# A minibinder on the surface of a clan AA aspartic protease

The surface covered by the binder is made of several strands, an acidic loop and one side of a neighbouring helix, with hydrophobic side chains lying among the carboxylates. It belongs to a clan AA aspartic protease from Acidobacteriota, and the sequence used here may be a single domain of that protein.

Target sequence: MSSWSLAFSERIRYLSEAEGITIEVWLSSDEDTIIPIDAKLDTASTFCVFKPQYAALLGLDLEKGSRERIRTATGSFIAFGHEVTLTVEDLEWPATVYFAADESFPINVVGRVGFIDRPRIGLVDYESLLYLNAYENSLI

The starting minibinder, 63 residues long: GKIRIRIPEGSKKPAQVKIGNKLYAAVPKPGVKIDFDGKKVVLLEFDTAEDVRKEFDLEEVKV

Computed backbone of the complex, before any changes:
């Protein structure tokens, strides 16, 4: 019988009563503003997508980002991609994230590109724990 | 968990802090000085919102 083990340097205890797995991430755009955002971990999302108000708070001109139509199971929406620094606990990395055009966009999500694909991730949901590790120093 | 504020050195904008599910602009109260110890960004941690309000004036930011 083979077994595998993984090592992690960070651990987040999320609230078990929240709708979905919600964690705090921090965004910055090389400016003097660093913003904490609650975001749902969504393994079914290819992208990290945030409400447009956060682009304004970061000092980004929303529509100067790369315009994309993002398709989901429930429809599609327009969003604008921007380069940011994403920080979770003591880990950080550059990422392209998207800000929805619709001011009523309902929930911030962190998905595969720019979040799940960056650190080593271990999820132990029955303990409400998300484990993270810089992937070798896959920090840039 | 802890309430955290990340403050960039030299920023001309208020720091941002989440307390519960709300976002606040945090401005140091008069006489409060932040020691950066040579760092570009300092992390401050607080146990409660009351502790934050001892050092910062908070104004809710709608998001």
């Amino acid at each position: 019988m083979s077994s595998w083990s993984l090592a992690f340097s960070e651990r987040i205890r999320y609230l078990s009563e929240a709708e979905g797995i919600t964690i705090e991430v921090w965004l910055s755009s090389d400016e003097d503003t660093i913003i904490p955002i609650d975001a749902k971990l969504d393994t079914a999302s290819t992208f990290c997508v945030f409400k447009p108000q956060y682009a304004a708070l970061l000092g980004l001109d929303l529509e100067k980002g790369s315009r994309e139509r993002i398709r989901t199971a429930t429809g599609s929406f327009i969003a604008f991609g921007h380069e940011v620094t994403l920080t979770v606990e003591d880990l950080e990395w550059p990422a392209t994230v998207y800000f929805a055009a619709d001011e009523s966009f309902p929930i911030n999500v962190v998905g595969r590109v720019g979040f799940i694909d960056r650190p080593r991730i271990g999820l132990v949901d029955y303990e409400s724990l998300l484990y993270l590790n810089a992937y070798e120093n896959s920090l840039i | 968990g802890k309430i955290r504020i990340r403050i960039p050195e030299g920023s001309k904008k208020p720091a941002q802090v989440k307390i519960g599910n709300k976002l606040y602009a945090a401005v140091p109260k008069p006489g409060v000085k932040i020691d950066f110890d040579g760092k570009k960004v300092v992390l401050l941690e607080f146990d409660t919102a009351e502790d934050v309000r001892k050092e910062f004036d908070l104004e809710e930011v709608k998001v």

All structures and binding outcomes here come from a model that predicts structures, and none has been measured in an experiment.

At the start, the binder's first strand runs past target residues Glu24, Trp26, Ile34 and Glu89, and the loop after it meets Asp32 in the target's acidic loop. Its second and third strands cover the target strand from Ile35 to Asp38, while its tail reaches Gln53, Tyr54 and Leu57 on the target helix. Each step alters the best design so far, called the reference, and is judged against it.

## The strand around target Asp38

The first step is Lys18→Tyr, in the binder's second strand. The lysine lies along target Pro36, Ile37 and Asp38 and forms a salt bridge with the aspartate. By the model, the variant is less likely to bind, so the starting design remains the reference. Tyrosine keeps those neighbours and adds a hydrogen bond to target Tyr54, which apparently does not repay the loss of positive charge beside an acidic residue.

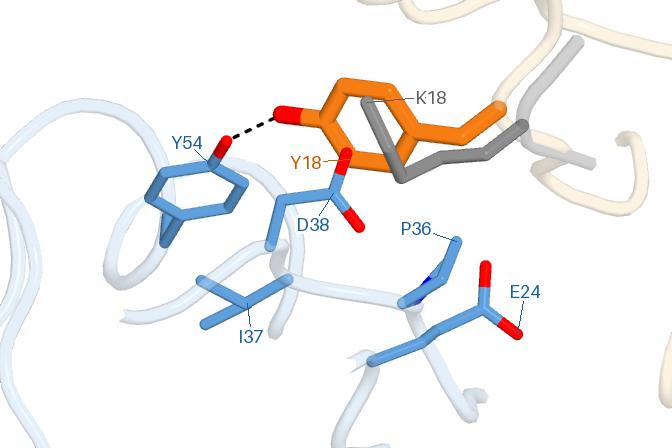
Lys18→Tyr, with the old side chain in gray, the new one in orange, and target Glu24, Pro36, Ile37, Asp38 and Tyr54 in blue. These views use one predicted model apiece and draw its polar contacts as dashes; the discussion ignores those that don't recur across predictions.

Next, Lys18→Trp replaces the same salt-bridging lysine, while Lys12→Arg changes a binder loop residue that only grazes target Asp32. The model rates this pair less likely to bind, and it is dropped. Arg12 stays just as peripheral. Trp18 touches target Pro36 and Asp38 and hydrogen-bonds to the proline's backbone. The missing charge at position 18 is a plausible cause, though the two substitutions cannot be separated.

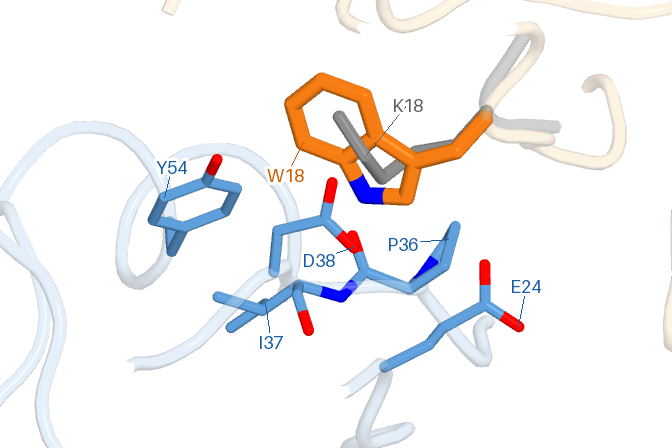
Lys18→Trp beside target Glu24, Pro36, Ile37, Asp38 and Tyr54.

## The helix and the acidic loop

Val63→Trp changes the binder's terminal residue, which rests against Gln53 and Tyr54 of the target helix. This design is more likely to bind, by the model, and becomes the reference. Tryptophan retains both partners and also reaches target Leu57. Its broad ring probably covers hydrophobic surface that the short valine leaves exposed.

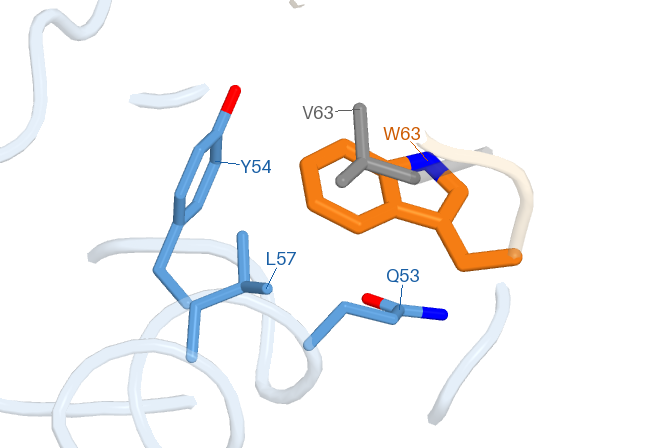
Val63→Trp at target Gln53, Tyr54 and Leu57, with the old binder laid onto the new pose.

Pro8→Phe, in the binder's first strand, comes together with Arg53→Lys in its helix. The proline touches target Ile34, and the arginine has no lasting contact with the target. Binding becomes more likely in the model, and both substitutions are carried forward. Phe8 spreads across target Ser28 and the loop from Glu31 to Ile34. Nearby, binder Ser11 gains a hydrogen bond to target Asp32, and binder Lys40 meets target Glu31. Since Lys53 also makes no steady contact, the ring is the likelier cause, although this step does not isolate it.

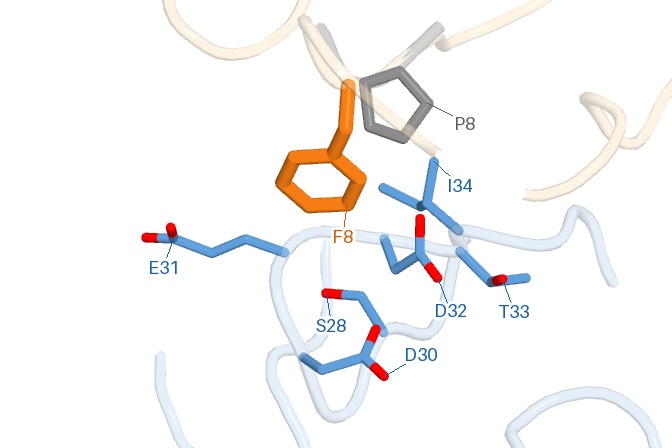
Pro8→Phe against target Ser28 and the loop from Asp30 to Ile34.

Phe8→His puts a smaller, more polar ring against that same stretch, target Ser28 and Glu31 to Ile34. The model finds the variant far less likely to bind, and phenylalanine stays. Histidine reaches only target Asp32 and Ile34. Binder Lys13 also loses touch with Asp32, and binder Lys40 gives up the salt bridge it makes with target Glu31 in the reference. The larger ring may therefore help seat its neighbours as well as cover the loop.

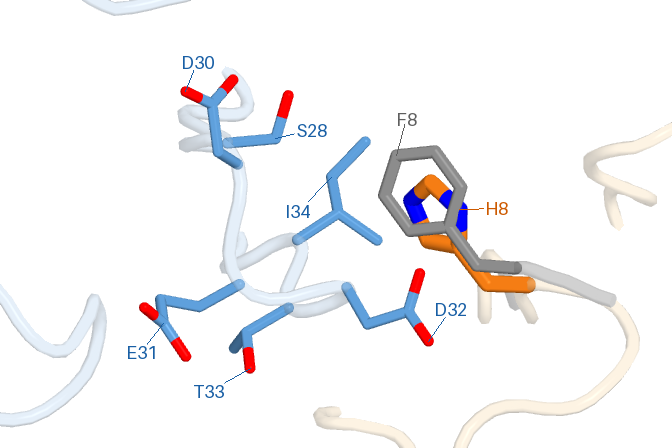
Phe8→His with target Ser28 and Asp30 through Ile34.

Lys40→Thr alters the binder loop residue that leans on target Glu31 and pairs with its charge. By the model, binding is far less likely, and the reference stands. Threonine makes no persistent contact with the target, presumably because it has neither the length to reach the glutamate nor the charge to attract it.

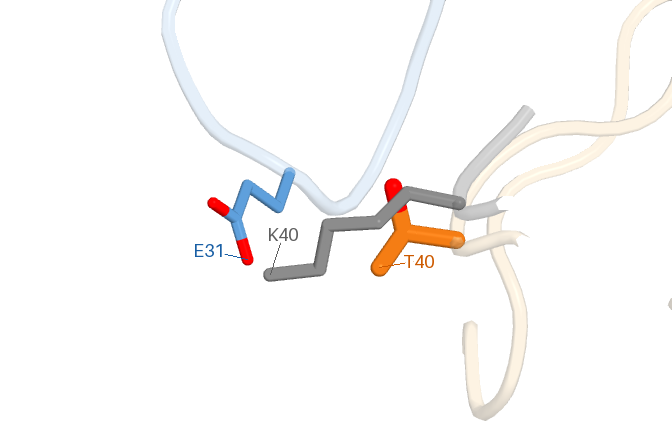
Lys40→Thr near target Glu31.

Back at the binder's tail, Trp63→His replaces the ring that spans target Gln53, Tyr54 and Leu57. The result is less likely to bind in the model, so tryptophan is retained. Histidine still meets Gln53 and Leu57 but loses Tyr54, suggesting that this side of the helix suits a larger, more hydrophobic ring.

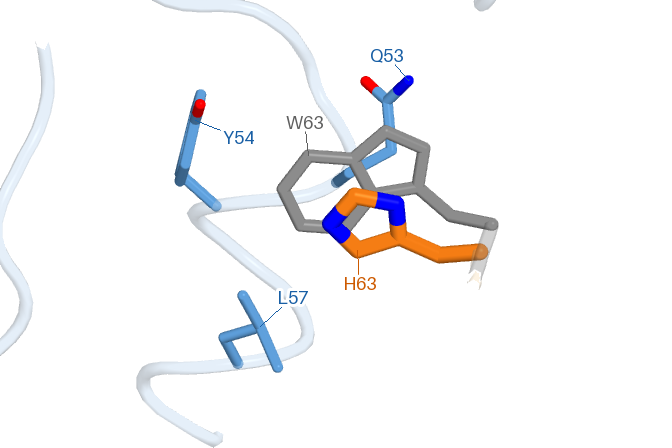
Trp63→His against target Gln53, Tyr54 and Leu57.

Ser11→Glu changes a small binder loop residue that nestles against target Asp32, hydrogen-bonding to both its backbone and its side chain. The model judges this variant far less likely to bind, and it is set aside. The binder can no longer be placed with confidence, so its contacts are unknown. A longer, negatively charged side chain would plausibly crowd the acidic loop and be repelled by it.

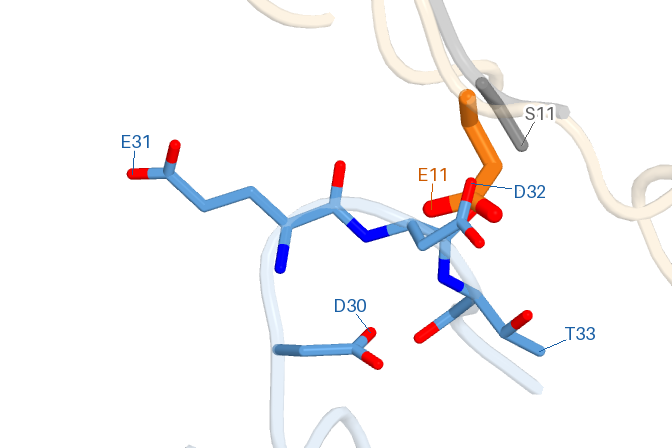
Ser11→Glu, with the variant laid onto the earlier design's pose, beside target Asp30, Glu31, Asp32 and Thr33.

## Target Trp26, Asp38 and the loop between them

Arg6→Lys lies in the binder's first strand, where the arginine rests on target Trp26 and Ile34 and donates a hydrogen bond to the backbone of target Glu89. The variant is about as likely to bind, by the model, and Arg6 is kept. Lysine preserves the packing without the hydrogen bond. Elsewhere, binder Arg4 gains contact with Trp26, and binder Lys13 forms a salt bridge with target Asp32 as binder Lys12 loses its backbone hydrogen bond there. Either long, basic side chain seems adequate at position 6.

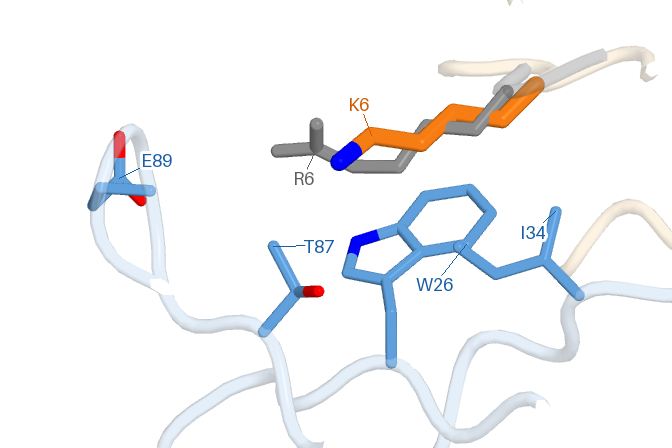
Arg6→Lys among target Trp26, Ile34, Thr87 and Glu89.

Lys12→Leu and Lys18→Phe are made together. In the current reference, the backbone of Lys12 hydrogen-bonds to target Asp32, while Lys18 touches target Pro36 and forms salt bridges with target Glu24 and Asp38. In the model the pair makes binding far less likely, and neither is adopted. Leu12 only brushes Asp32, and Phe18 lies along target Pro36 to Asp38 with no charge to offer. Binder Lys13 gains a salt bridge to Asp32, but binder Val61 leaves target Leu57. The result fits a preference for positive charge at position 18, though Leu12 may share the blame.

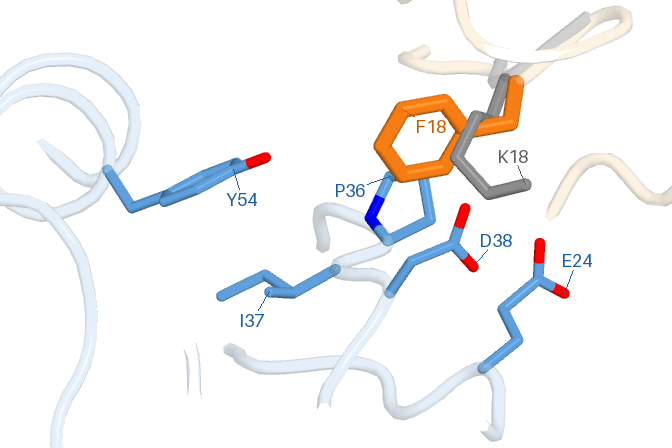
Lys18→Phe with target Glu24, Pro36, Ile37, Asp38 and Tyr54.

Phe8→Ser removes the binder ring lying over target Ser28 and Glu31 to Ile34. This design is far less likely to bind, by the model, and is discarded. Serine hydrogen-bonds to the backbone of Glu31, and binder Val41 comes against Ile34, but binder Ser11, Lys12 and Lys13 each lose an interaction with target Asp32. As with histidine, shrinking this side chain appears to loosen the surrounding interface.

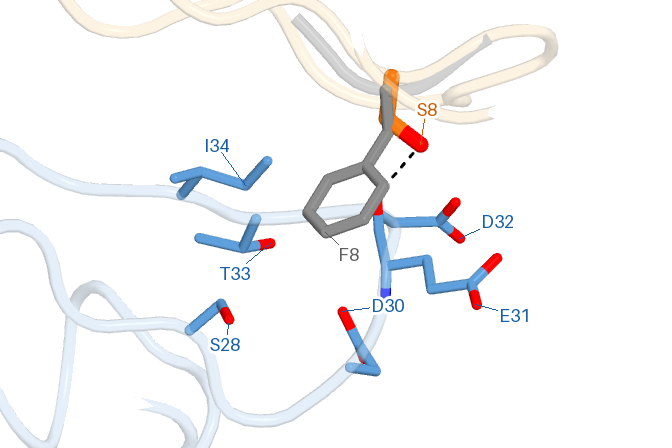
Phe8→Ser facing target Ser28 and Asp30 through Ile34.

Lys40→Gln exchanges the binder's salt-bridge partner for target Glu31 with a fairly long but neutral residue. The model rates binding far less likely, so lysine remains. No reliable arrangement of the complex emerges from which to read contacts. Taken with the threonine result, this suggests that polarity alone is insufficient and that the positive charge matters.

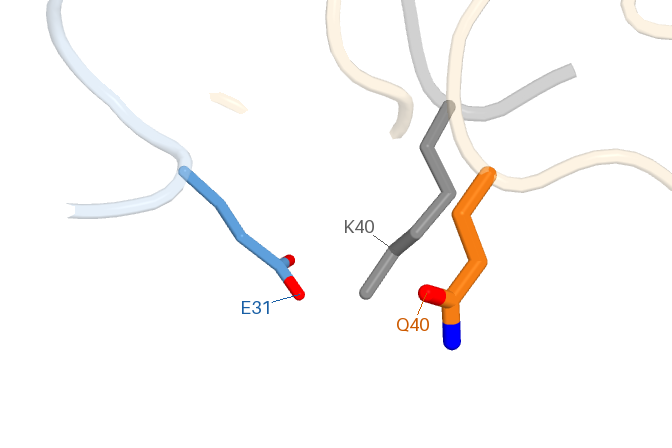
Lys40→Gln beside target Glu31.

The next step combines Phe8→Tyr with Trp63→Val. The phenylalanine covers target Ser28 and the acidic loop, and the tryptophan covers target Gln53, Tyr54 and Leu57. The modelled likelihood of binding is essentially unchanged, and the reference keeps Phe8 and Trp63. Tyr8 still lies over target Glu31 to Ile34 and hydrogen-bonds to Ser28. Val63 loses Leu57, while binder Leu23 gains contact with target Ile35. Because valine fared less well than tryptophan earlier, tyrosine may be offsetting a loss, but it is not tested alone.

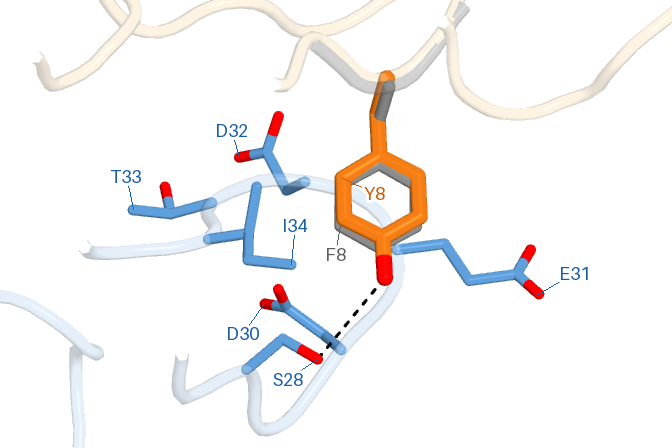
Phe8→Tyr over target Ser28 and Asp30 through Ile34.

## The target strands and neighbouring Glu89

Lys18→Arg keeps the charge of the binder residue that touches target Pro36 and bridges target Glu24 and Asp38. By the model, binding is about equally likely, and lysine stays in the reference. Arginine lies against Pro36 and Asp38 and hydrogen-bonds to the Pro36 backbone and to target Tyr54, without the salt bridges. Tyrosine and tryptophan each offered one of these hydrogen bonds in designs that fared worse, so positive charge near this acidic patch may matter more than any particular ion pair.

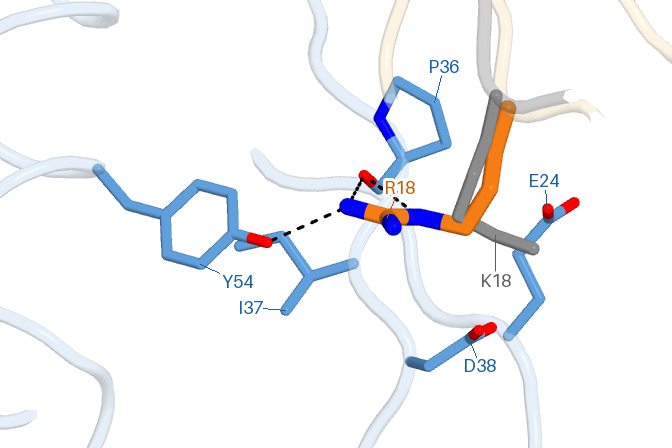
Lys18→Arg among target Glu24, Pro36, Ile37, Asp38 and Tyr54.

Arg4→Trp, in the binder's first strand, replaces a residue that forms a salt bridge with target Glu89. The model makes this variant less likely to bind, and it is not kept. Tryptophan touches Glu89 but cannot pair with its charge, which is the probable cost. Binder Lys40 also loses its packing against target Glu31.

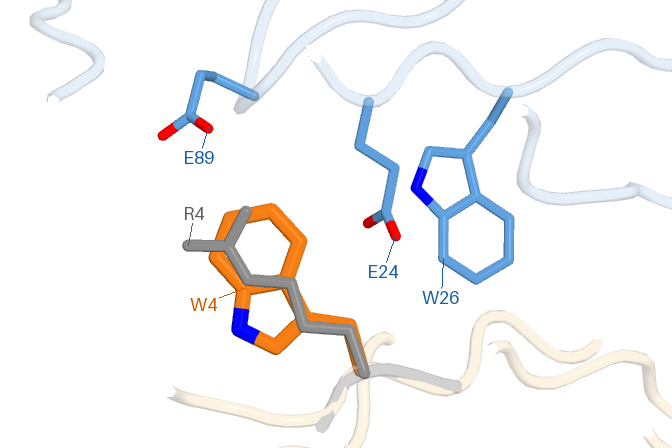
Arg4→Trp near target Glu24, Trp26 and Glu89.

Arg6→Leu puts a branched hydrocarbon where the binder's arginine meets target Trp26, Ile34 and the Glu89 backbone. Binding is far less likely, by the model, and the reference is unchanged. The predicted placement is too uncertain for contacts to explain the result. Since lysine is tolerated without the hydrogen bond, leucine more probably lacks the necessary reach, charge or both.

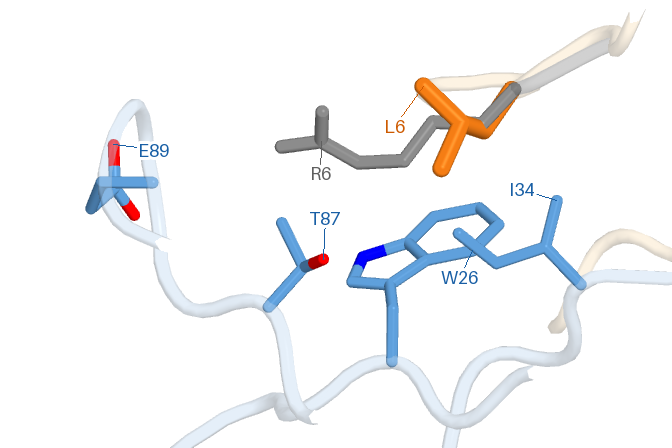
Arg6→Leu, with the variant laid onto the earlier design's pose, among target Trp26, Ile34, Thr87 and Glu89.

Gln16→Phe changes a residue in the binder's second strand that rests on target Ile35. The model finds this design more likely to bind, and it becomes the reference. Phenylalanine keeps Ile35 and extends to target Thr33 and Leu57, and binder Leu23 also closes on Ile35. At target Asp32, binder Lys13 gains a salt bridge while binder Lys12 loses its backbone hydrogen bond. A nonpolar ring probably suits the hydrophobic patch between the target's strand and helix better than an amide does.

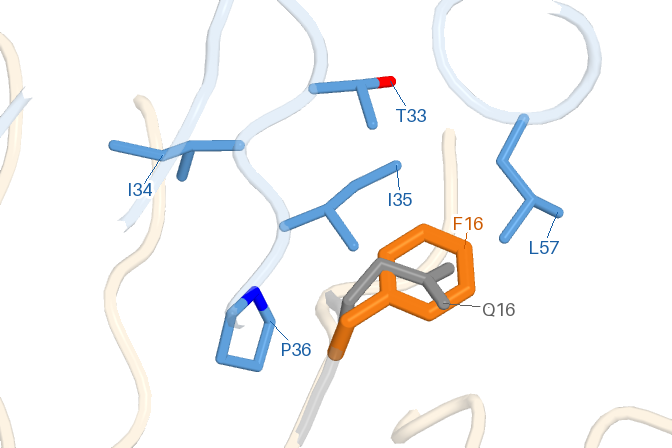
Gln16→Phe with target Thr33, Ile34, Ile35, Pro36 and Leu57.

## The whole interface

The best design overall carries Pro8→Phe, Gln16→Phe, Arg53→Lys and Val63→Trp. By the model, it is far more likely to bind than the starting design, and its interface is predicted with confidence.

Final sequence: GKIRIRIFEGSKKPAFVKIGNKLYAAVPKPGVKIDFDGKKVVLLEFDTAEDVKKEFDLEEVKW

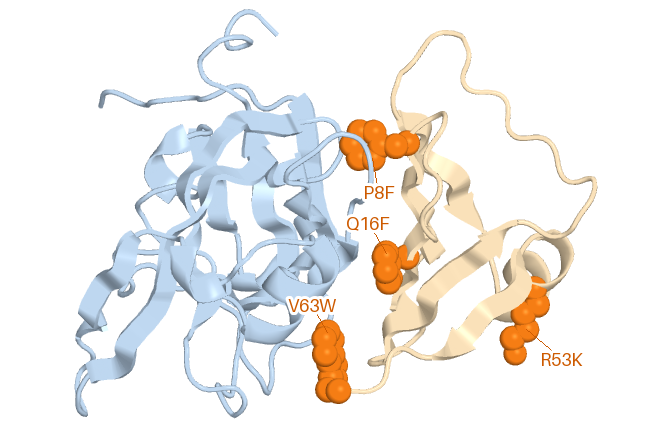
The whole final complex, with the target in pale blue, the binder in pale orange and the side chains that differ from the start as orange spheres.

The predictions favor large aromatic side chains at binder positions 8, 16 and 63. Phenylalanine at 8, or possibly tyrosine, covers the target loop from Glu31 to Ile34. Phenylalanine at 16 links target Ile35 with Leu57, and tryptophan at 63 spans the target helix.

Around these rings they favor long, positively charged binder residues: Arg4 facing target Glu89, arginine or lysine at 6 over target Trp26, lysine or arginine at 18 near target Asp38, and Lys40 opposite target Glu31. Small, hydrogen-bonding Ser11 suits the binder's close approach to target Asp32. The changes to avoid, by the same predictions, are a glutamate at 11, smaller polar residues at 8 or 63, and neutral replacements for those basic residues, even when the replacement is an aromatic ring that still touches the target.